Side-chain swaps in a nanobody against a DUF2087 protein

The starting design is a 120-residue nanobody modelled against helices and neighbouring loops of a DUF2087 domain-containing protein from Pseudonocardiaceae.

Target sequence: MLPEYDKVVRTFIQDGHLVRFPARRGRRRLLLELIASSFEPGRRFPEREVNVVLRAWCAGGQADYVTLRRYLVDEGLLSREHGEYWRTGGWVPVTP

Starting design: EVQLLESGGGEVQPGGSLRLSCAASGFTGGTIRMSWYRQAPGKQREWVSVIVFGGTILYAESVKGRFTISRDNAKNTLYLQMSSLRAEDTAVYYCAKEVIDDDYRIANYWGQGTLVTVKP

Folding the sequences together gives this model.
């Protein structure tokens, strides 16, 4: 588990940015959970704020932030309604 | 009016430790992420570590296990605890902050840097 996570992060995260999507859904899910940690559970986010956060993750790479947002919703990590988003899945990291 | 001010740099022996600080002031927008970068003489600037708003932390492979990034939200201060320092860690270390403004645009800010020298 931990070694596979580290390998996926090293491969697809460069300088703190997502550079492309893994083709394999399992590997992609690990990265999506990492990225979903940017969104605090219990808070509602307007779509434009979600887009800014996801653009920050995708800066400098080939990953498309609209595709990233769709994956987060499709995997149940975010839910949306009427232009608002909120966390509905994934792990919650310990805040420093 | 906005400032990032790094401190804590200095000379240290190999294997030693230093703690860098980055005090942020004058910011009114929400923080997306805060990062450390470094630049050795004659080299391109290199990403070292980042902490993202939700608390997720990432490190460059070259520093993983030796450096620890953290923040104190009450003091608006980012830290980099460096240990097991090596000659290749010699560089000017920069703090960077990404914020979201009222128009939902990303603004990036940089400090002036603090020099870390690891003696041969």
């Amino acid at each position: 588990m931990l070694p596979e996570y580290d390998k996926v992060v090293r491969t697809f995260i460069q300088d703190g940015h997502l550079v492309r999507f893994p083709a394999r859904r399992g590997r992609r899910r690990l990265l999506l959970e990492l990225i979903a940690s940017s969104f605090e559970p219990g808070r509602r986010f307007p779509e434009r704020e979600v887009n800014v956060v996801l653009r920050a993750w995708c800066a400098g790479g080939q990953a498309d932030y609209v595709t990233l947002r769709r994956y987060l919703v499709d995997e149940g990590l975010l839910s949306r309604e009427h232009g608002e988003y909120w966390r509905t899945g994934g792990w919650v990291p310990v805040t420093p | 009016e906005v400032q990032l001010l790094e401190s804590g740099g200095g000379e240290v022996q190999p294997g030693g430790s230093l703690r860098l600080s980055c005090a942020a002031s004058g910011f009114t927008g929400g923080t997306i992420r805060m990062s450390w970068y470094r630049q050795a003489p004659g080299k391109q600037r290199e990403w070292v570590s980042v902490i993202v708003f939700g608390g997720t932390i990432l490190y460059a492979e070259s520093v993983k296990g030796r450096f620890t990034i953290s923040r104190d939200n009450a003091k608006n201060t980012l830290y980099l605890q460096m240990s097991s320092l090596r000659a290749e860690d010699t560089a000017v270390y920069y703090c960077a902050k990404e914020v979201i403004d009222d128009d939902y645009r990303i603004a990036n800010y940089w400090g002036q840097g603090t020099l870390v020298t690891v003696k041969p």

Numbering is sequential along each chain and follows no antibody scheme. In the binder's CDR1, Arg33 hydrogen-bonds to the backbone of target Gly16. CDR2 covers target Leu34 and Trp57, while CDR3 lies along target Arg48, Glu49, Val52 and Ala56. From the framework, Trp47 meets target Asp15 and Gly16, and Glu61 meets target Arg10.

All structures and binding outcomes here are computed, with none measured in a laboratory. Each trial makes swaps in the binder and compares the result with the parent sequence, the best design up to that point.

Problem 1. How does T56L, in CDR2, compare with the starting design?

Solution. It is predicted to bind about equally well, so the parent sequence stays. Thr56 touches target Leu34 and hydrogen-bonds to Ser37; leucine gives up that bond, keeps Leu34 and reaches target Trp57. Binder Phe53 gains contact with target Ser38, but binder Leu58 loses Trp57. The gains and losses may cancel.

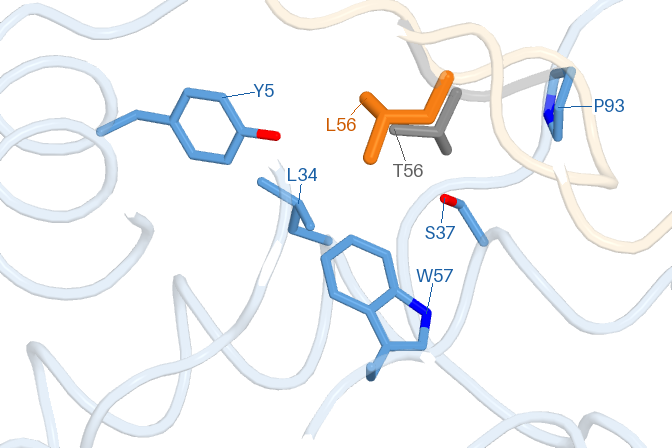
T56L near target Leu34, Ser37 and Trp57, with the old side chain gray, the new one orange and target residues blue. Each close-up shows one of several predicted models, with close polar atoms joined by dashes; only those that persist from model to model count as bonds in the text.

Problem 2. What does V52N+T56I do in CDR2?

Solution. The pair underperforms in silico and is dropped. In the parent sequence, binder Val52 rests against target Trp57 and Thr56 bonds to target Ser37. The variant cannot be placed reliably. A polar amide beside the tryptophan ring, or the loss of threonine's hydroxyl, could contribute.

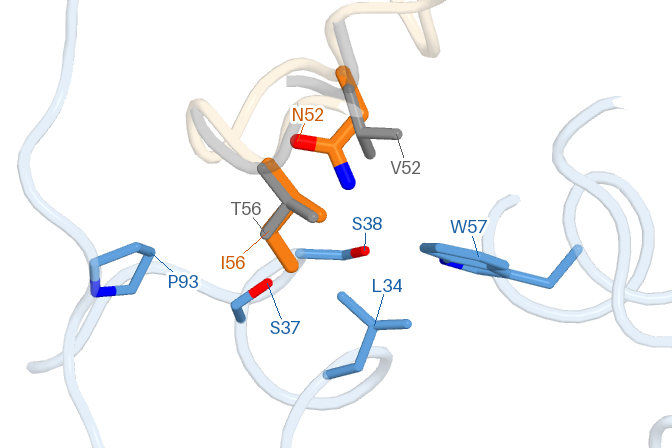
V52N+T56I laid onto the parent sequence's pose, near target Leu34, Ser37 and Trp57.

Problem 3. How does V52L+I100L, spanning CDR2 and CDR3, fare?

Solution. It is predicted to bind worse and is set aside. Binder Val52 originally meets target Trp57, and Ile100 meets target Glu49 and Val52; where the leucines sit is uncertain. Both swaps stay hydrophobic, which suggests that shape matters at one or both sites.

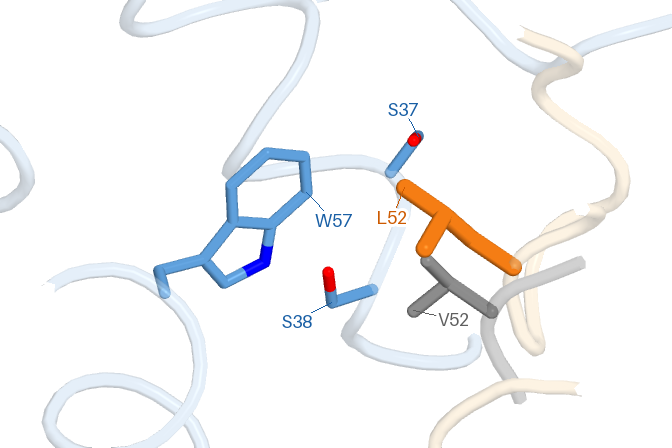
V52L beside target Ser37, Ser38 and Trp57.

Problem 4. What follows from F53I in CDR2?

Solution. This swap underperforms in silico, so Phe53 stays. Its ring only grazes target Ser38 and Arg43, and the isoleucine variant has no dependable placement. Such light contacts do not explain the loss.

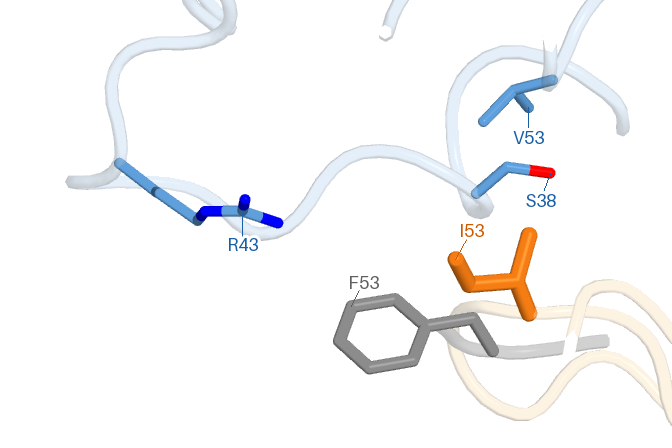
F53I near target Ser38, Arg43 and Val53.

Problem 5. What is the effect of G54S+Y104Q, in CDR2 and CDR3?

Solution. Predicted binding is worse, and neither swap is kept. Gly54 lies at the fringe of target Ser37, Pro93 and Thr95, while Tyr104 leans on target Arg48 and Glu49. The new contacts are unresolved. Glutamine may cover those long side chains less well than a flat ring, or serine may restrict the loop.

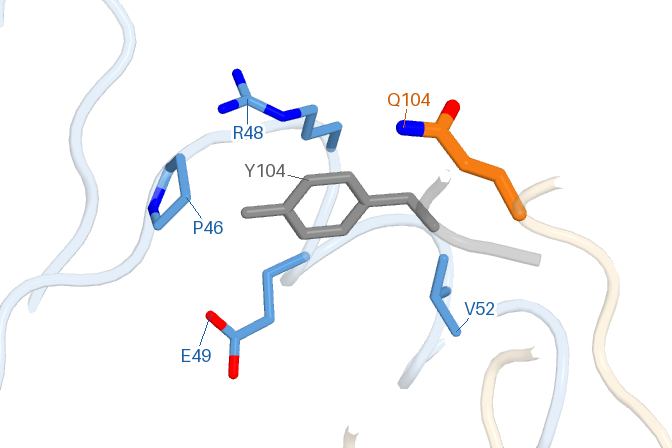
Y104Q overlaid on the parent sequence's pose, with target Arg48, Glu49 and Val52.

Problem 6. How does the design respond to G55N in CDR2?

Solution. It performs about the same in silico, and the parent sequence stands. Glycine brushes target Val94 and Pro96, whereas asparagine brushes Ser37 and Ser38. Neither engages the target firmly, which may be why the swap matters little.

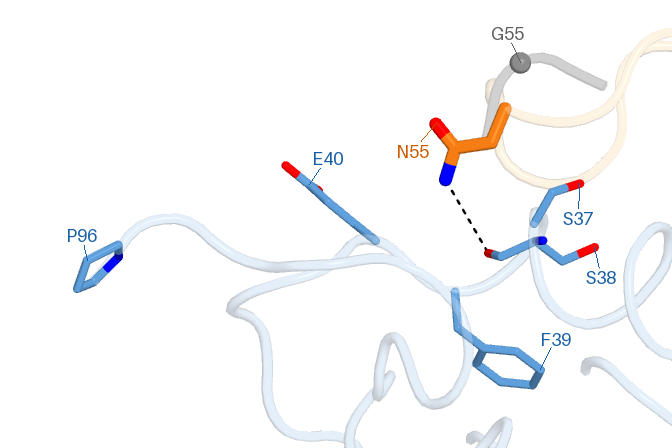
G55N near target Ser37, Ser38 and Pro96.

Problem 7. What happens with R33T in CDR1?

Solution. The variant is predicted to bind worse and is discarded. Arg33 donates a hydrogen bond to the backbone of target Gly16. Threonine is probably too short to do the same, although no trustworthy arrangement emerges to confirm this.

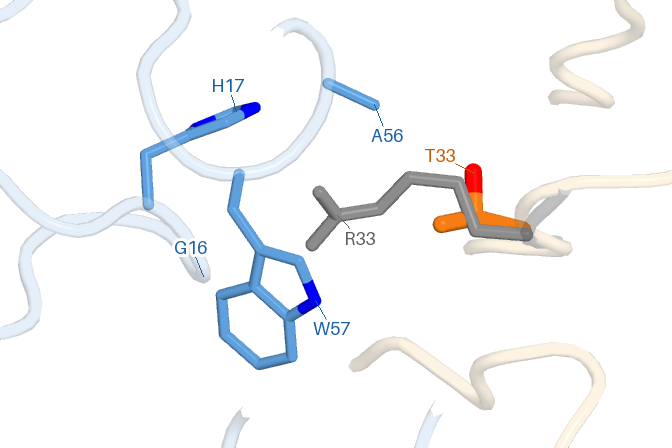
R33T laid onto the parent sequence's pose, near target Gly16 and His17.

Problem 8. How does I32M+R33Y, also in CDR1, compare?

Solution. It underperforms the parent sequence in silico and is dropped. Ile32 makes glancing contact with target Val52 and Ala56, and Arg33 bonds to target Gly16; their replacements cannot be located with confidence. Losing arginine would fit the previous trial, but methionine may share the blame.

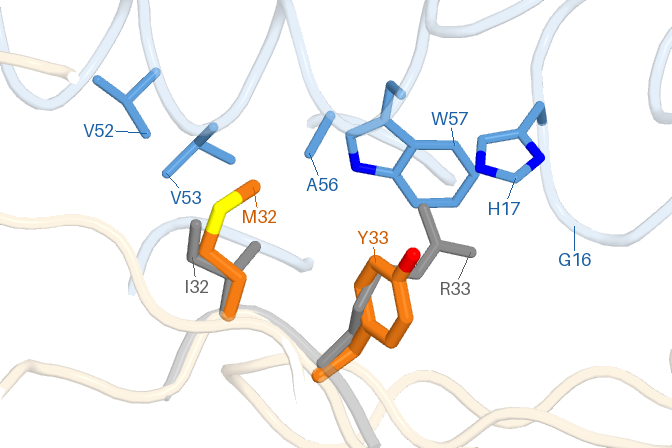
I32M+R33Y on the parent sequence's pose, with target Gly16, His17, Val52 and Ala56.

Problem 9. What comes of V50H+T56S in CDR2?

Solution. Worse binding is predicted, so the parent sequence remains. Val50 has no consistent target partner, while Thr56 meets target Leu34 and Ser37. The variant's docking is unclear. Serine keeps a hydroxyl but offers less nonpolar surface, and histidine might crowd the binder's own side chains.

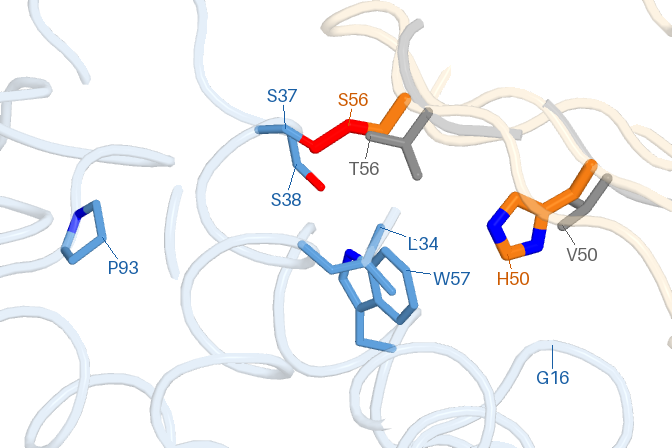
V50H+T56S near target Gly16, Leu34, Ser37 and Trp57.

Problem 10. How does L58V, in CDR2, perform?

Solution. It underperforms in silico and is not kept. Leu58 spans target Leu34 and Trp57. The shorter valine may fall short of this hydrophobic patch, though the variant's model is too uncertain to show it.

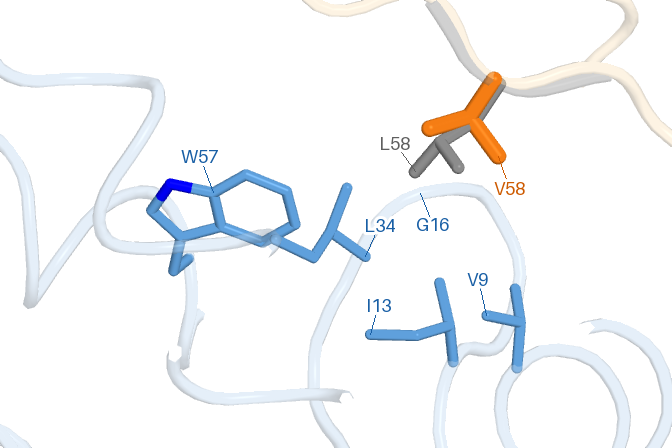
L58V overlaid on the parent sequence's pose, near target Ile13, Leu34 and Trp57.

Problem 11. What does R105N+I106P do in CDR3?

Solution. The pair outperforms the parent sequence in silico, and both swaps carry forward. Arg105 has no stable target contact, whereas Asn105 hydrogen-bonds to target Arg55. Pro106 retains isoleucine's contact with target Val52 but loses Ala56. Binder Tyr104 also gains contact with target Val52 and a backbone hydrogen bond to Arg55. A neutral amide plausibly suits that arginine better than another positive charge, and proline may steady the loop, but their contributions cannot be separated.

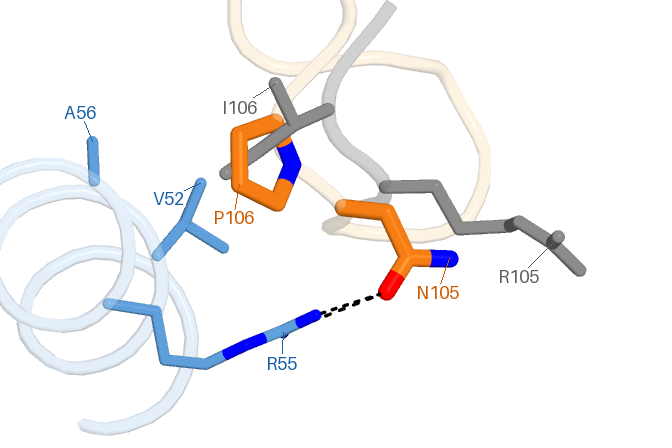
R105N+I106P beside target Val52, Arg55 and Ala56.

Problem 12. How does I32L+T56L, across CDR1 and CDR2, fare?

Solution. It is predicted to bind better and becomes the parent sequence. Where Ile32 rests on target Ala56, Leu32 also reaches target Val52 and Val53, a nonpolar surface suited to leucine. Leu56 again keeps target Leu34 and trades the Ser37 bond for Trp57. Binder Arg33 now lies against target His17, and Phe53 settles onto target Ser38 with a backbone hydrogen bond.

Some contacts lapse: binder Val52 with target Ser38, Ile100 with target Glu49, and Tyr104 with target Val52. The level result for T56L alone hints that Leu32 matters, but that trial had a different CDR3, and the swaps may cooperate.

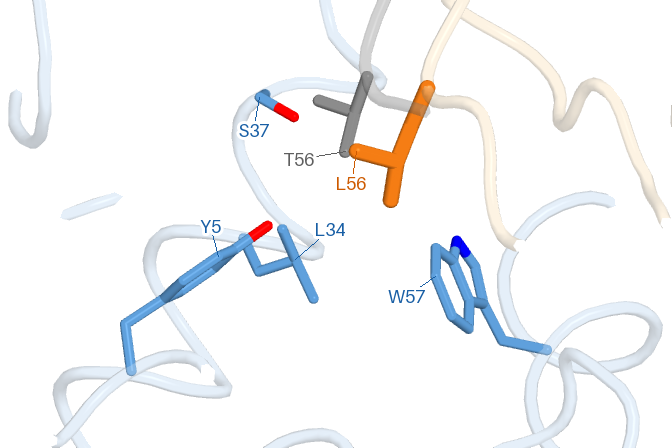
T56L near target Tyr5, Leu34, Ser37 and Trp57.

Problem 13. What is the effect of L32V+R33K in CDR1?

Solution. It underperforms by a wide margin in silico and is rejected. Leu32 covers target Val52, Val53 and Ala56, and Arg33 hydrogen-bonds to target His17 and the Gly16 backbone. The variant finds no convincing fit. Hydrophobicity and charge are conserved, so leucine's reach or arginine's forked hydrogen-bonding group may be what is missing.

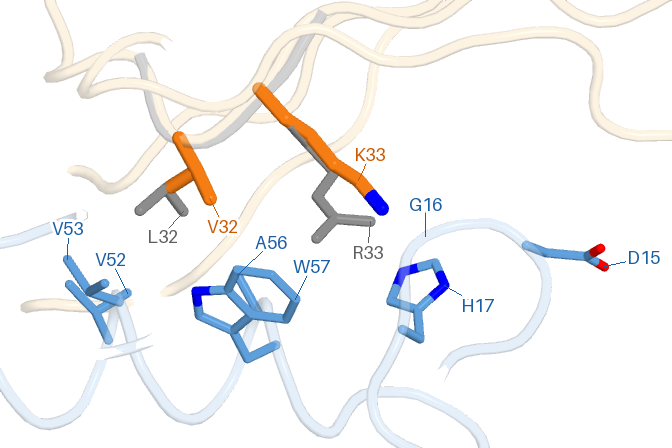
L32V+R33K laid onto the parent sequence's pose, with target Gly16, His17, Val52, Val53 and Ala56.

Problem 14. What follows from R33S+Y104E, in CDR1 and CDR3?

Solution. Predicted binding is far worse, and both swaps are dropped. They remove the arginine that bonds to target Gly16 and His17, and the tyrosine that bonds to target Arg48 and lies across it and Glu49. The resulting contacts are unknown. Serine probably lacks reach, and glutamate could be repelled by Glu49 despite the nearby Arg48.

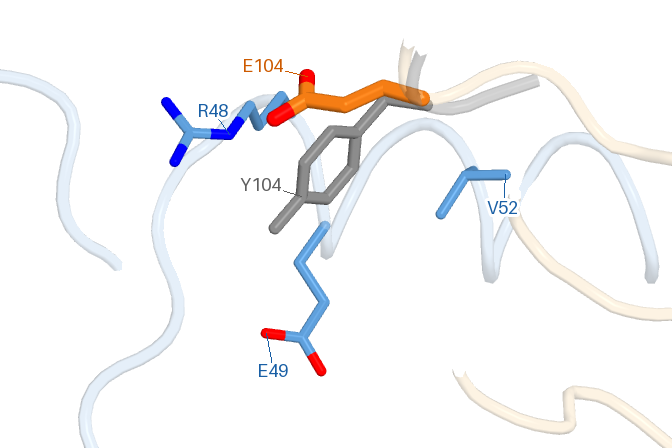
Y104E on the parent sequence's pose, near target Arg48, Glu49 and Val52.

Problem 15. How does the design respond to F53K in CDR2?

Solution. It outperforms the parent sequence in silico and replaces it. Phe53 sits against target Ser38, Phe45 and Val53. Lysine keeps the Val53 contact and the backbone hydrogen bond to Ser38, and exchanges the remaining packing for a bond to Ser38's backbone and a salt bridge with target Glu40. Its hydrocarbon stem and charged tip appear to suit this mixed surface, enough to outweigh the like charge of target Arg43 nearby.

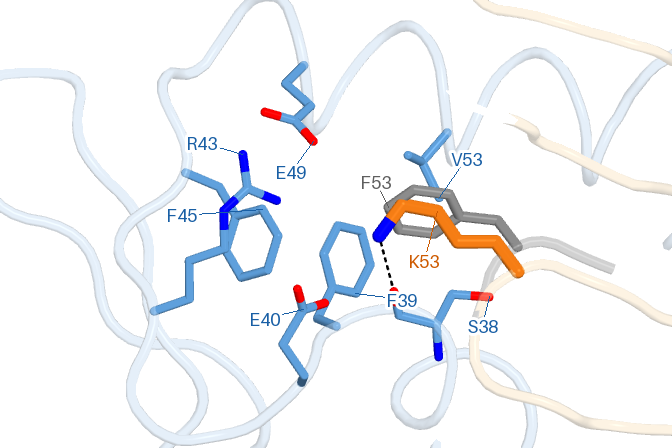
F53K among target Ser38, Glu40, Arg43, Phe45 and Val53.

Problem 16. What comes of V52L+G54A in CDR2?

Solution. The pair is predicted to bind much worse and is set aside. Binder Val52 contacts target Trp57, and Gly54 skims target Ser37 and Ser38. Although the variant cannot be positioned reliably, either larger residue might crowd the loop, and alanine also limits the backbone angles open to glycine.

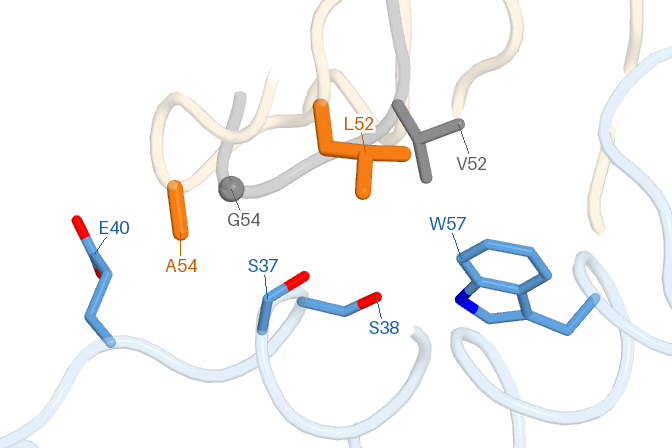
V52L+G54A near target Ser37, Ser38, Glu40 and Trp57.

Problem 17. How does G54N+P106Y, in CDR2 and CDR3, compare?

Solution. It greatly underperforms in silico, leaving the parent sequence in place. Gly54 sits lightly by target Ser37 and Ser38, and Pro106 nestles against target Val52 and Arg55. No dependable structure results. Losing glycine's flexibility or replacing compact proline with a large ring could each disturb a loop.

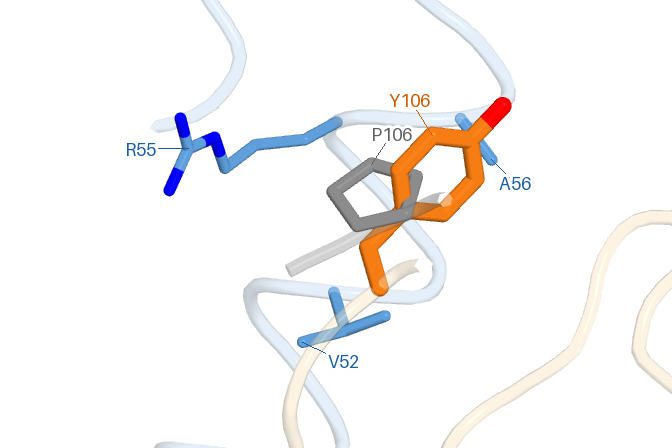
P106Y beside target Val52, Arg55 and Ala56.

The best design overall carries I32L+F53K+T56L+R105N+I106P. It is predicted to bind far better than the start, with a confidently modelled interface.

Final sequence: EVQLLESGGGEVQPGGSLRLSCAASGFTGGTLRMSWYRQAPGKQREWVSVIVKGGLILYAESVKGRFTISRDNAKNTLYLQMSSLRAEDTAVYYCAKEVIDDDYNPANYWGQGTLVTVKP

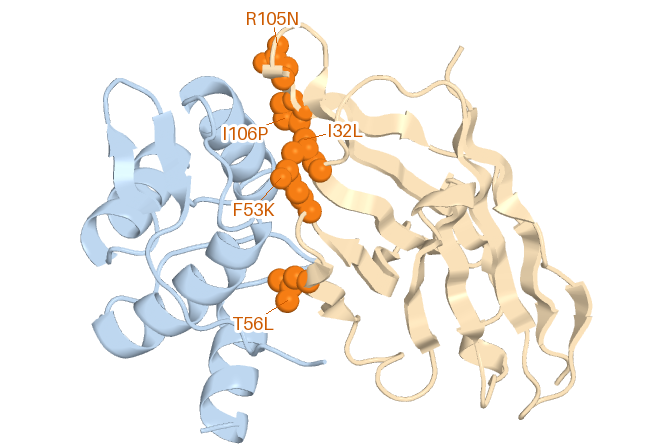
The whole final complex, with the target pale blue, the binder pale orange and side chains that differ from the start as orange spheres.

Against this target, the predictions favor closely fitted nonpolar side chains on the hydrophobic patches. Binder Val52 and Leu56 cover the patch at target Leu34 and Trp57, while Leu32, Ile100 and Pro106 gather around target Val52. Framework Trp47 and Glu61 keep their starting contacts.

Around these patches, the predictions favor specific polar partners: arginine at binder position 33 for target Gly16 and His17, lysine at 53 for target Ser38 and Glu40, tyrosine at 104 across target Arg48 and Glu49, and asparagine at 105 for target Arg55.

They disfavor threonine at binder position 33, isoleucine at 53 and valine at 58, each tried alone. Every variant that replaces binder Arg33, Val52, Gly54 or Tyr104 underperforms in silico, so these are best retained, although the last three change only in pairs. Even chemically similar replacements deserve caution, since length and branching appear to matter alongside charge.